# Side-chain replacements in a nanobody modelled with a HEPN domain-containing protein

The target is a HEPN domain-containing protein from a Candidatus Aenigmatarchaeota archaeon.

Target sequence: MEVKKQLEICYLNYKKWKEKALSSADWSIKKALERAFFWLEIHSAIYAIGLLEIRAKTKEEKLQLLEAKKKIIEKLTEYEKTLAEELDS

Starting nanobody, numbered sequentially along the chain: QVQLQESGGGLVQAGGSLRLSCAASGSDEDIFKKGWYRQAPGKEREFVATIGLLGSTDYADSVKGRFTISRDNAKNTVYLQMNSLKPEDTAVYYCAVLALSGGSYSPSLKYWGQGTQVTVSS

All structures and outcomes here are computed predictions, and binding has not been measured.

(1) The starting nanobody is the first incumbent, the best design so far, and the model cannot place it reliably on the target. The binder replacements are S27T in CDR1 and L54R in CDR2, neither old residue having a known partner. Predicted affinity falls, and the incumbent stays. The new design is also unplaced, so no contact explains the loss.

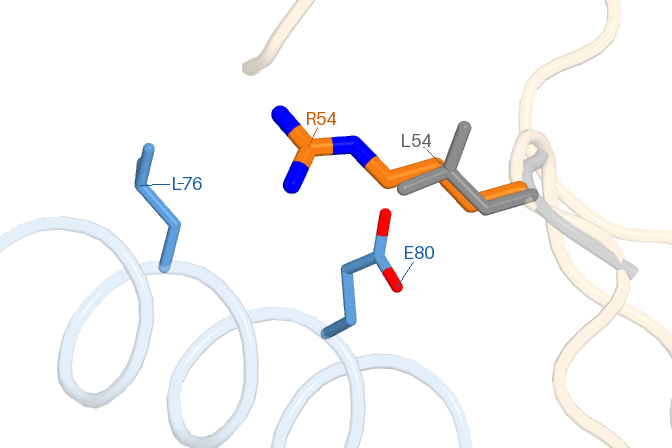
L54R near target L76 and E80, with the old binder laid onto the new pose; close-ups show old side chains in gray, new ones in orange and target residues in blue. Dashes in these pictures mark polar contacts in a single prediction; only those that persist from model to model count as bonds in the text.

(2) I31Y and K33R in CDR1 are combined with L100T in CDR3, all at positions without assignable contacts. Predicted affinity is essentially unchanged, and the incumbent stands. The pose remains uncertain, and it is unclear whether the replacements are individually neutral or offset one another.

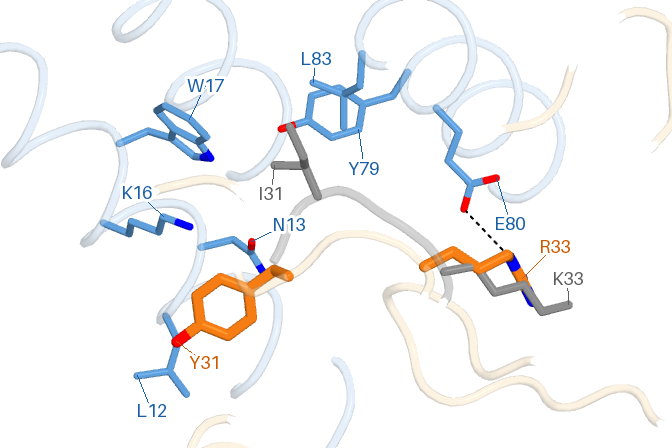
I31Y and K33R with target residues including N13, W17, Y79 and E80.

(3) D28N removes a negative charge from CDR1, while I31V in CDR1 and L53V in CDR2 shorten hydrophobic side chains. The old residues have no established partners. This design is predicted to bind more weakly and is dropped. Smaller side chains could bury less surface, but there is no dependable pose to support that reading.

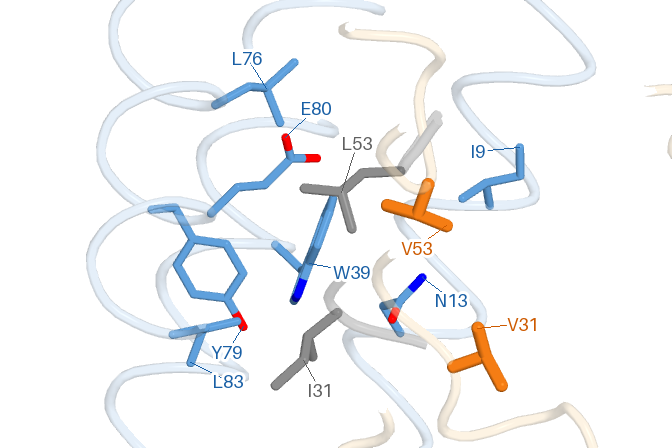
L53V and I31V with target residues including N13, W39, L76 and Y79.

(4) F32S trades a CDR1 aromatic ring for a small polar group, and L100V shortens a CDR3 side chain. What F32 and L100 touch is unknown. The modelled interaction stays about the same, so the incumbent remains. The pose is still unresolved, though the result suggests that the F32 ring contributes little to the starting design.

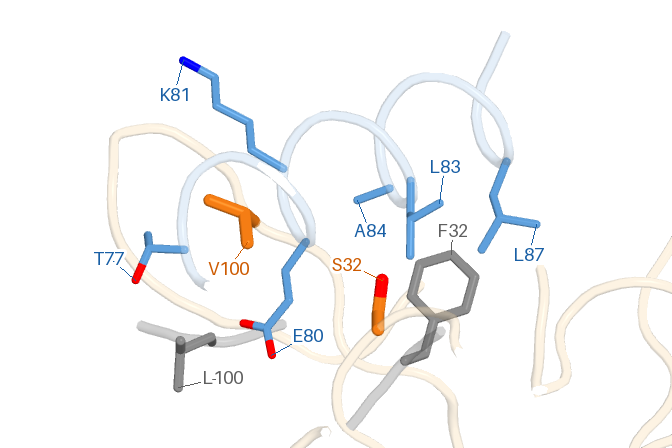
F32S and L100V with target residues including T77, E80, L83 and L87.

(5) F32Y in CDR1 accompanies L53Y and L54S in CDR2, putting a hydroxyl on each of three nonpolar positions with no defined contacts. The combination is expected to hurt and is discarded. Hydroxyls are costly to bury without a hydrogen-bond partner, but the placement is too uncertain to show whether that applies.

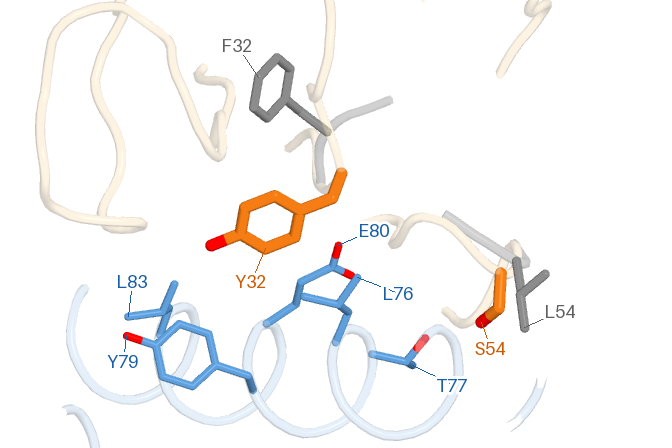
F32Y and L54S near target L76, Y79, E80 and L83, with the old binder laid onto the new pose.

(6) F32V and K33Y alter CDR1, and G55F adds a ring to CDR2. None of the old residues has a reliable location on the target. Predicted affinity is lower, and the incumbent is retained. The design still lacks a credible pose, leaving the cause open.

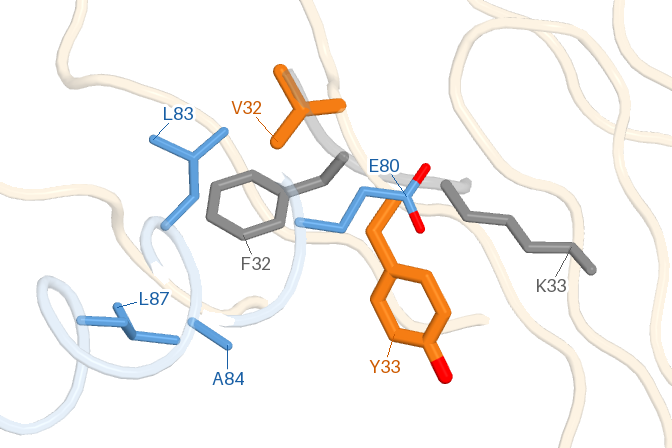
F32V and K33Y with target E80, L83, A84 and L87.

(7) D28I and F32I in CDR1 and G55L in CDR2 introduce aliphatic side chains, again where the old contacts are unknown. The modelled interaction gets weaker, and the design is set aside with its pose unsettled. Like design 6, it gives up G55, whose backbone flexibility may suit the loop, although neither design isolates that position.

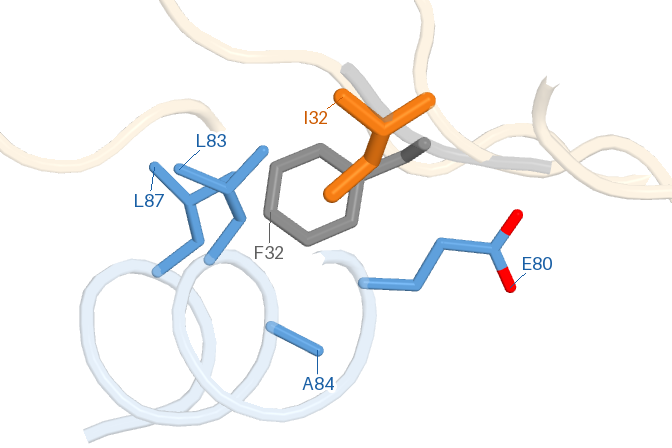
F32I with target E80, L83, A84 and L87.

(8) D30N neutralizes a CDR1 acid, and L53G removes a CDR2 side chain entirely. Neither D30 nor L53 has an identifiable partner in the incumbent. Predicted affinity falls, so neither replacement is kept. With no trustworthy complex, the lost charge and the lost hydrophobic surface are equally possible causes.

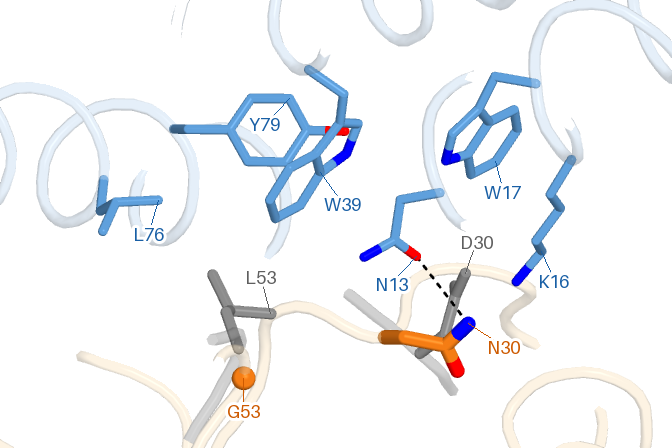
L53G and D30N with target residues including K16, W17, W39 and L76.

(9) F32L and K33R change adjacent CDR1 residues whose contacts are undefined. The design is predicted to bind more tightly and becomes the incumbent, now with an interpretable pose. Binder L32 rests against target L83 and L87, and binder R33 forms a salt bridge with target E80. These partners lie along one helix face, where leucine plausibly fits the nonpolar patch while arginine reaches the neighboring acid. K33R gave no net gain in design 2, but its companions there were different, so the credit belongs to the pair.

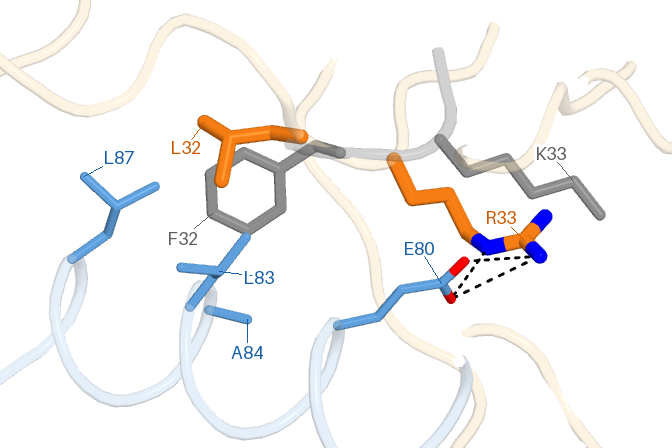
F32L and K33R with target E80, L83, A84 and L87.

(10) L98G, A99T and L100R rewrite a stretch of CDR3. In the incumbent, L98 has no persistent contact, A99 grazes target A84, and L100 lies against target T77. Predicted affinity rises, and all three replacements carry forward. G98 lightly contacts target E80, T99 brushes E80 and A84, and the backbone of R100 hydrogen-bonds to E80. Binder K110 loses its hydrogen bond to the backbone of target S89. Because the new bond uses the main chain, the gain may reflect a repositioned loop more than the arginine's charge.

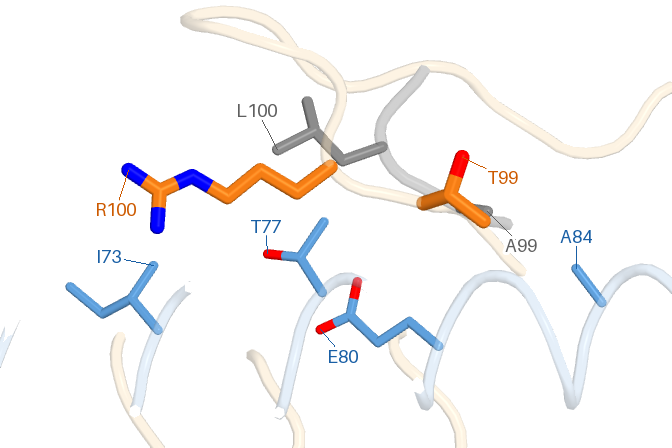
L100R and A99T with target I73, T77, E80 and A84.

(11) The replacements are D30E in CDR1 and L53R in CDR2. Binder D30 touches target W17 and L83 and forms a salt bridge with R35, while sitting near the like charge of E86. Binder L53 nestles among target W39, L76, Y79 and E80. Predicted affinity falls sharply, and design 10 remains the incumbent. The model no longer settles on a pose. Arginine probably suits the largely hydrophobic pocket poorly, and the longer acid could also upset the arrangement between R35 and E86.

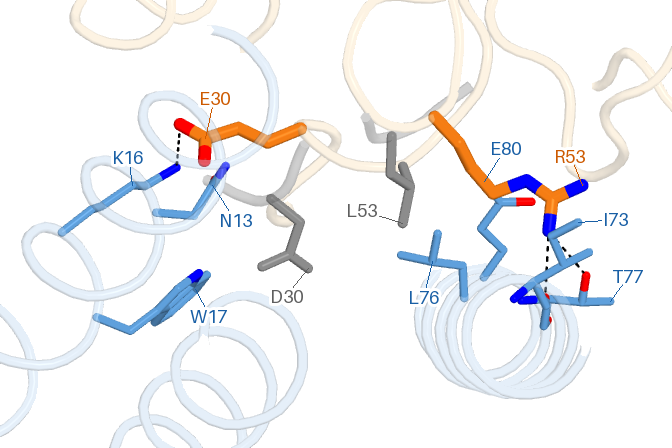
L53R and D30E with target residues including K16, W17, L76 and E80.

(12) I31L and R33K in CDR1 are joined by Y111E in CDR3. Binder I31 contacts target N13 and W39, R33 pairs with E80, and Y111 lies against L87 and hydrogen-bonds to its backbone. The modelled interaction gets much weaker, and the design is rejected. No reliable pose survives. Glutamate is a poor substitute for a ring beside a leucine near the target's acidic end, but the two conservative replacements may also contribute.

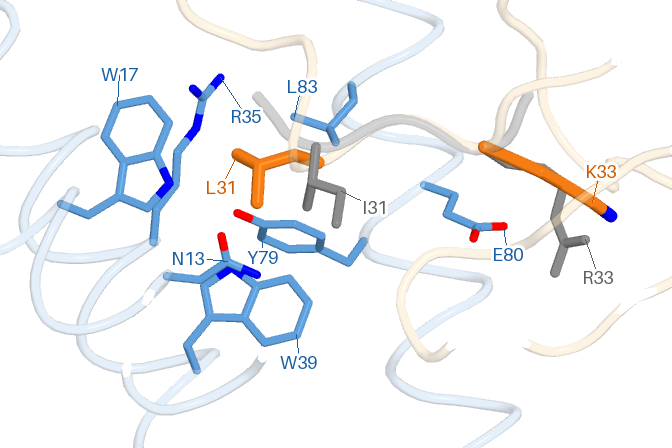
I31L and R33K with target residues including N13, W39, Y79 and E80.

(13) T99Y and K110I both lie in CDR3. Binder T99 only skims target E80 and A84, and K110 makes marginal contact with D88. The pair is expected to hurt considerably and is not adopted. The placement becomes uncertain, which such light contacts do not readily explain. Tyrosine may crowd the helix, or removing lysine may cost attraction to an acidic surface.

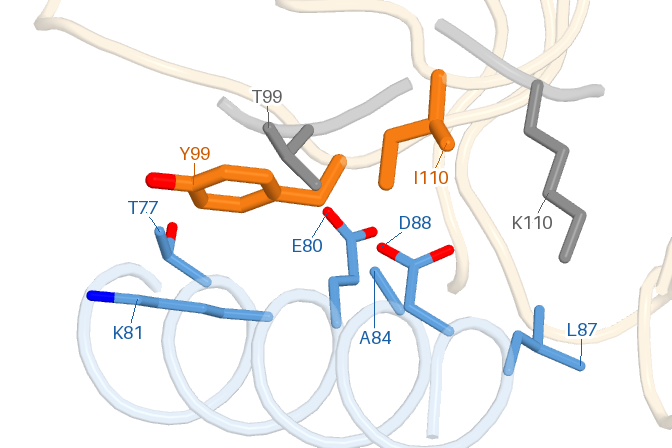
T99Y and K110I with target residues including E80, A84, L87 and D88.

(14) D28E alone lengthens a CDR1 acid that has no lasting contact with the target. Predicted affinity is higher, and this design takes over as the incumbent. E28 likewise has no steady partner, and binder framework residue V2 loses its contact with target L87. These contacts do not account for the gain, which may arise indirectly through loop conformation.

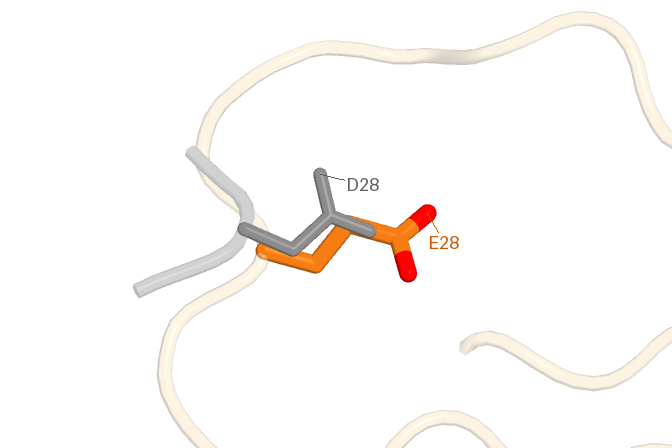
D28E, with no target residue close enough to be drawn.

(15) L32V in CDR1 is combined with T99A and L109F in CDR3. Binder L32 sits against target L83 and L87, and T99 lightly touches E80, K81 and A84. L109 rests on target D88 and hydrogen-bonds to it through the binder backbone. The design is predicted to bind far more weakly, leaving design 14 as the incumbent. Its pose cannot be assigned. Valine may fall short of the target leucines, and phenylalanine may be awkward beside D88, but their effects cannot be separated.

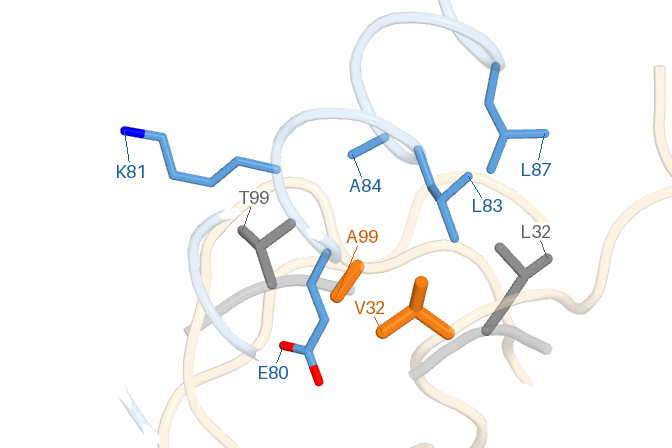
L32V and T99A with target residues including E80, L83, A84 and L87.

(16) R33H, L53Y and K110H alter one position in each CDR. Binder R33 makes the salt bridge to target E80, L53 occupies the pocket at W39, L76, Y79 and E80, and K110 engages D88 through close contact and backbone hydrogen bonding. Predicted affinity is much lower, and the incumbent holds. The complex is no longer well defined. Histidine is mostly uncharged at neutral pH, so attraction to the target's acids is probably lost, while tyrosine may fit the pocket badly.

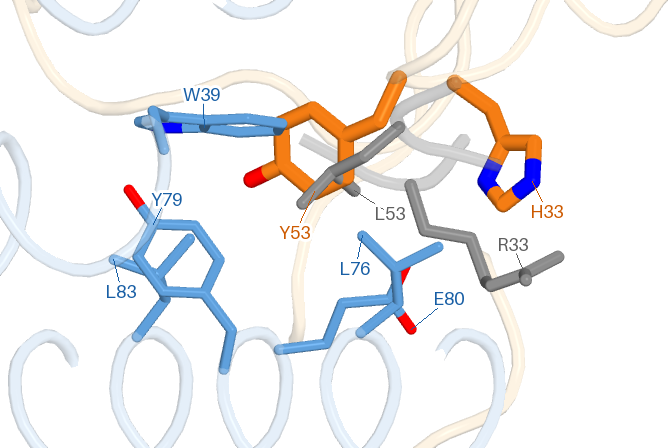
L53Y and R33H with target W39, L76, Y79, E80 and L83.

(17) The replacements are E29D in CDR1, L53W in CDR2 and Y111I in CDR3. Binder E29 lies against target W17 and K20, forms a salt bridge with K20, and hydrogen-bonds to K16 through its own backbone. L53 fills the pocket beside target W39, and Y111 covers L87. The modelled interaction gets far weaker, and nothing carries forward. The model loses confidence in the pose. Aspartate may not reach K20, tryptophan may overfill the pocket, and isoleucine may cover L87 less well than a ring.

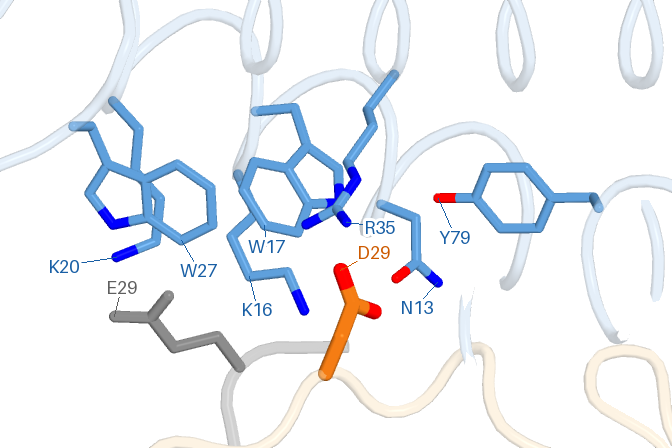
E29D with target residues including K16, W17 and K20, with the variant laid onto the earlier design's pose.

(18) V97A, S108K and Y111F all fall in CDR3. Binder V97 and Y111 both contact target L87, while S108 grazes D88. Predicted affinity drops steeply, and the incumbent is unchanged. F111 still meets L87, but neither A97 nor K108 holds a steady contact. Elsewhere, binder E29 loses its bonds to target K16 and K20, binder D30 switches its salt bridge from R35 to K16, and binder L54 gains contact with target I46. The distant changes suggest that the whole nanobody shifts, perhaps because it has less support at L87.

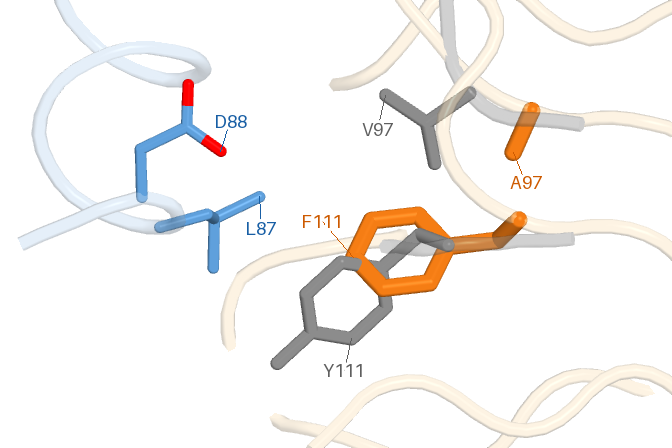
Y111F and V97A with target L87 and D88.

(19) L109Y is a single replacement in CDR3, where the leucine leans on target D88 and its backbone hydrogen-bonds to that residue. It is expected to hurt substantially and is discarded. The pose becomes unreliable, and here the loss can be assigned to one position. Tyrosine retains the backbone groups, so the ring probably disturbs the local fit or loop shape, a reading consistent with L109F in design 15.

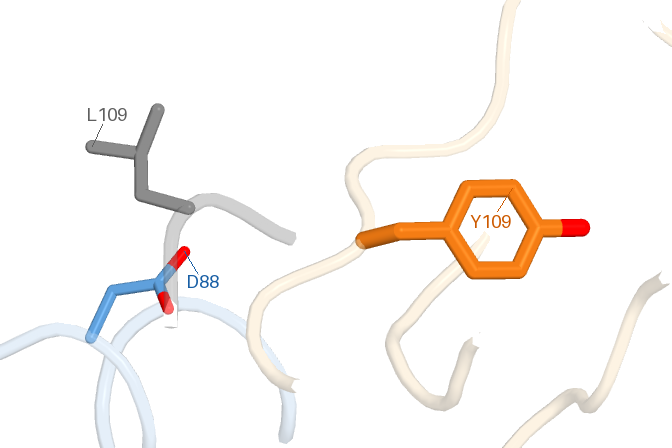
L109Y near target D88, with the variant laid onto the earlier design's pose.

Design 14 is the best overall, carrying D28E, F32L, K33R, L98G, A99T and L100R. Its predicted affinity is far higher than that of the starting nanobody, although confidence in its modelled interface is only moderate.

Final sequence: QVQLQESGGGLVQAGGSLRLSCAASGSEEDILRKGWYRQAPGKEREFVATIGLLGSTDYADSVKGRFTISRDNAKNTVYLQMNSLKPEDTAVYYCAVGTRSGGSYSPSLKYWGQGTQVTVSS

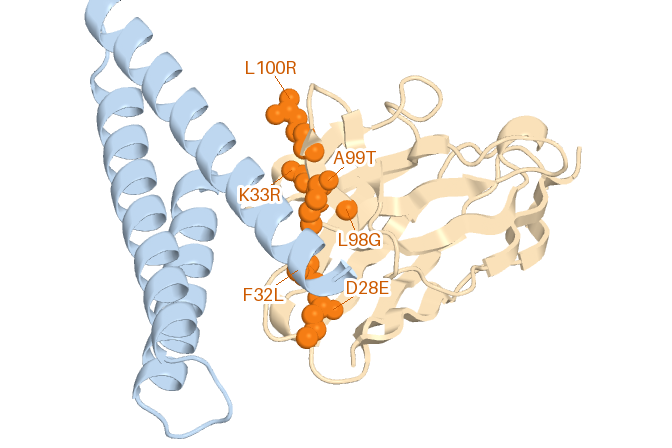
The final complex, with the target in pale blue, the binder in pale orange and side chains that differ from the start as orange spheres.

On this mostly helical site, the predictions favor moderately sized hydrophobic side chains flanked by complementary charges. Binder L32 covers target L83 and L87, with V97 and Y111 also meeting L87. Binder I31 contacts target W39, L53 fills the pocket formed by W39, L76, Y79 and E80, and L54 touches I9 and L76. The favored charges are acids at binder positions 29 and 30, which lie against target W17 and pair with K20 and R35 respectively, and arginine at position 33, which pairs with E80. Binder L109 and K110 hold target D88 through close contact and backbone hydrogen bonding. Glutamate at position 28 is preferred to aspartate despite having no steady contact, and G98, T99 and R100 are supported only as a group.

The clearest replacement to avoid is tyrosine at position 109, and phenylalanine there is also suspect. Every design that replaces L53, whether with a smaller, aromatic or charged residue, has lower predicted affinity. The predictions also disfavor designs that shorten E29, L32 or V97, or that replace R33, K110 or Y111. Apart from L109Y, these cautions rest on combined replacements, so the cost at each individual position remains uncertain.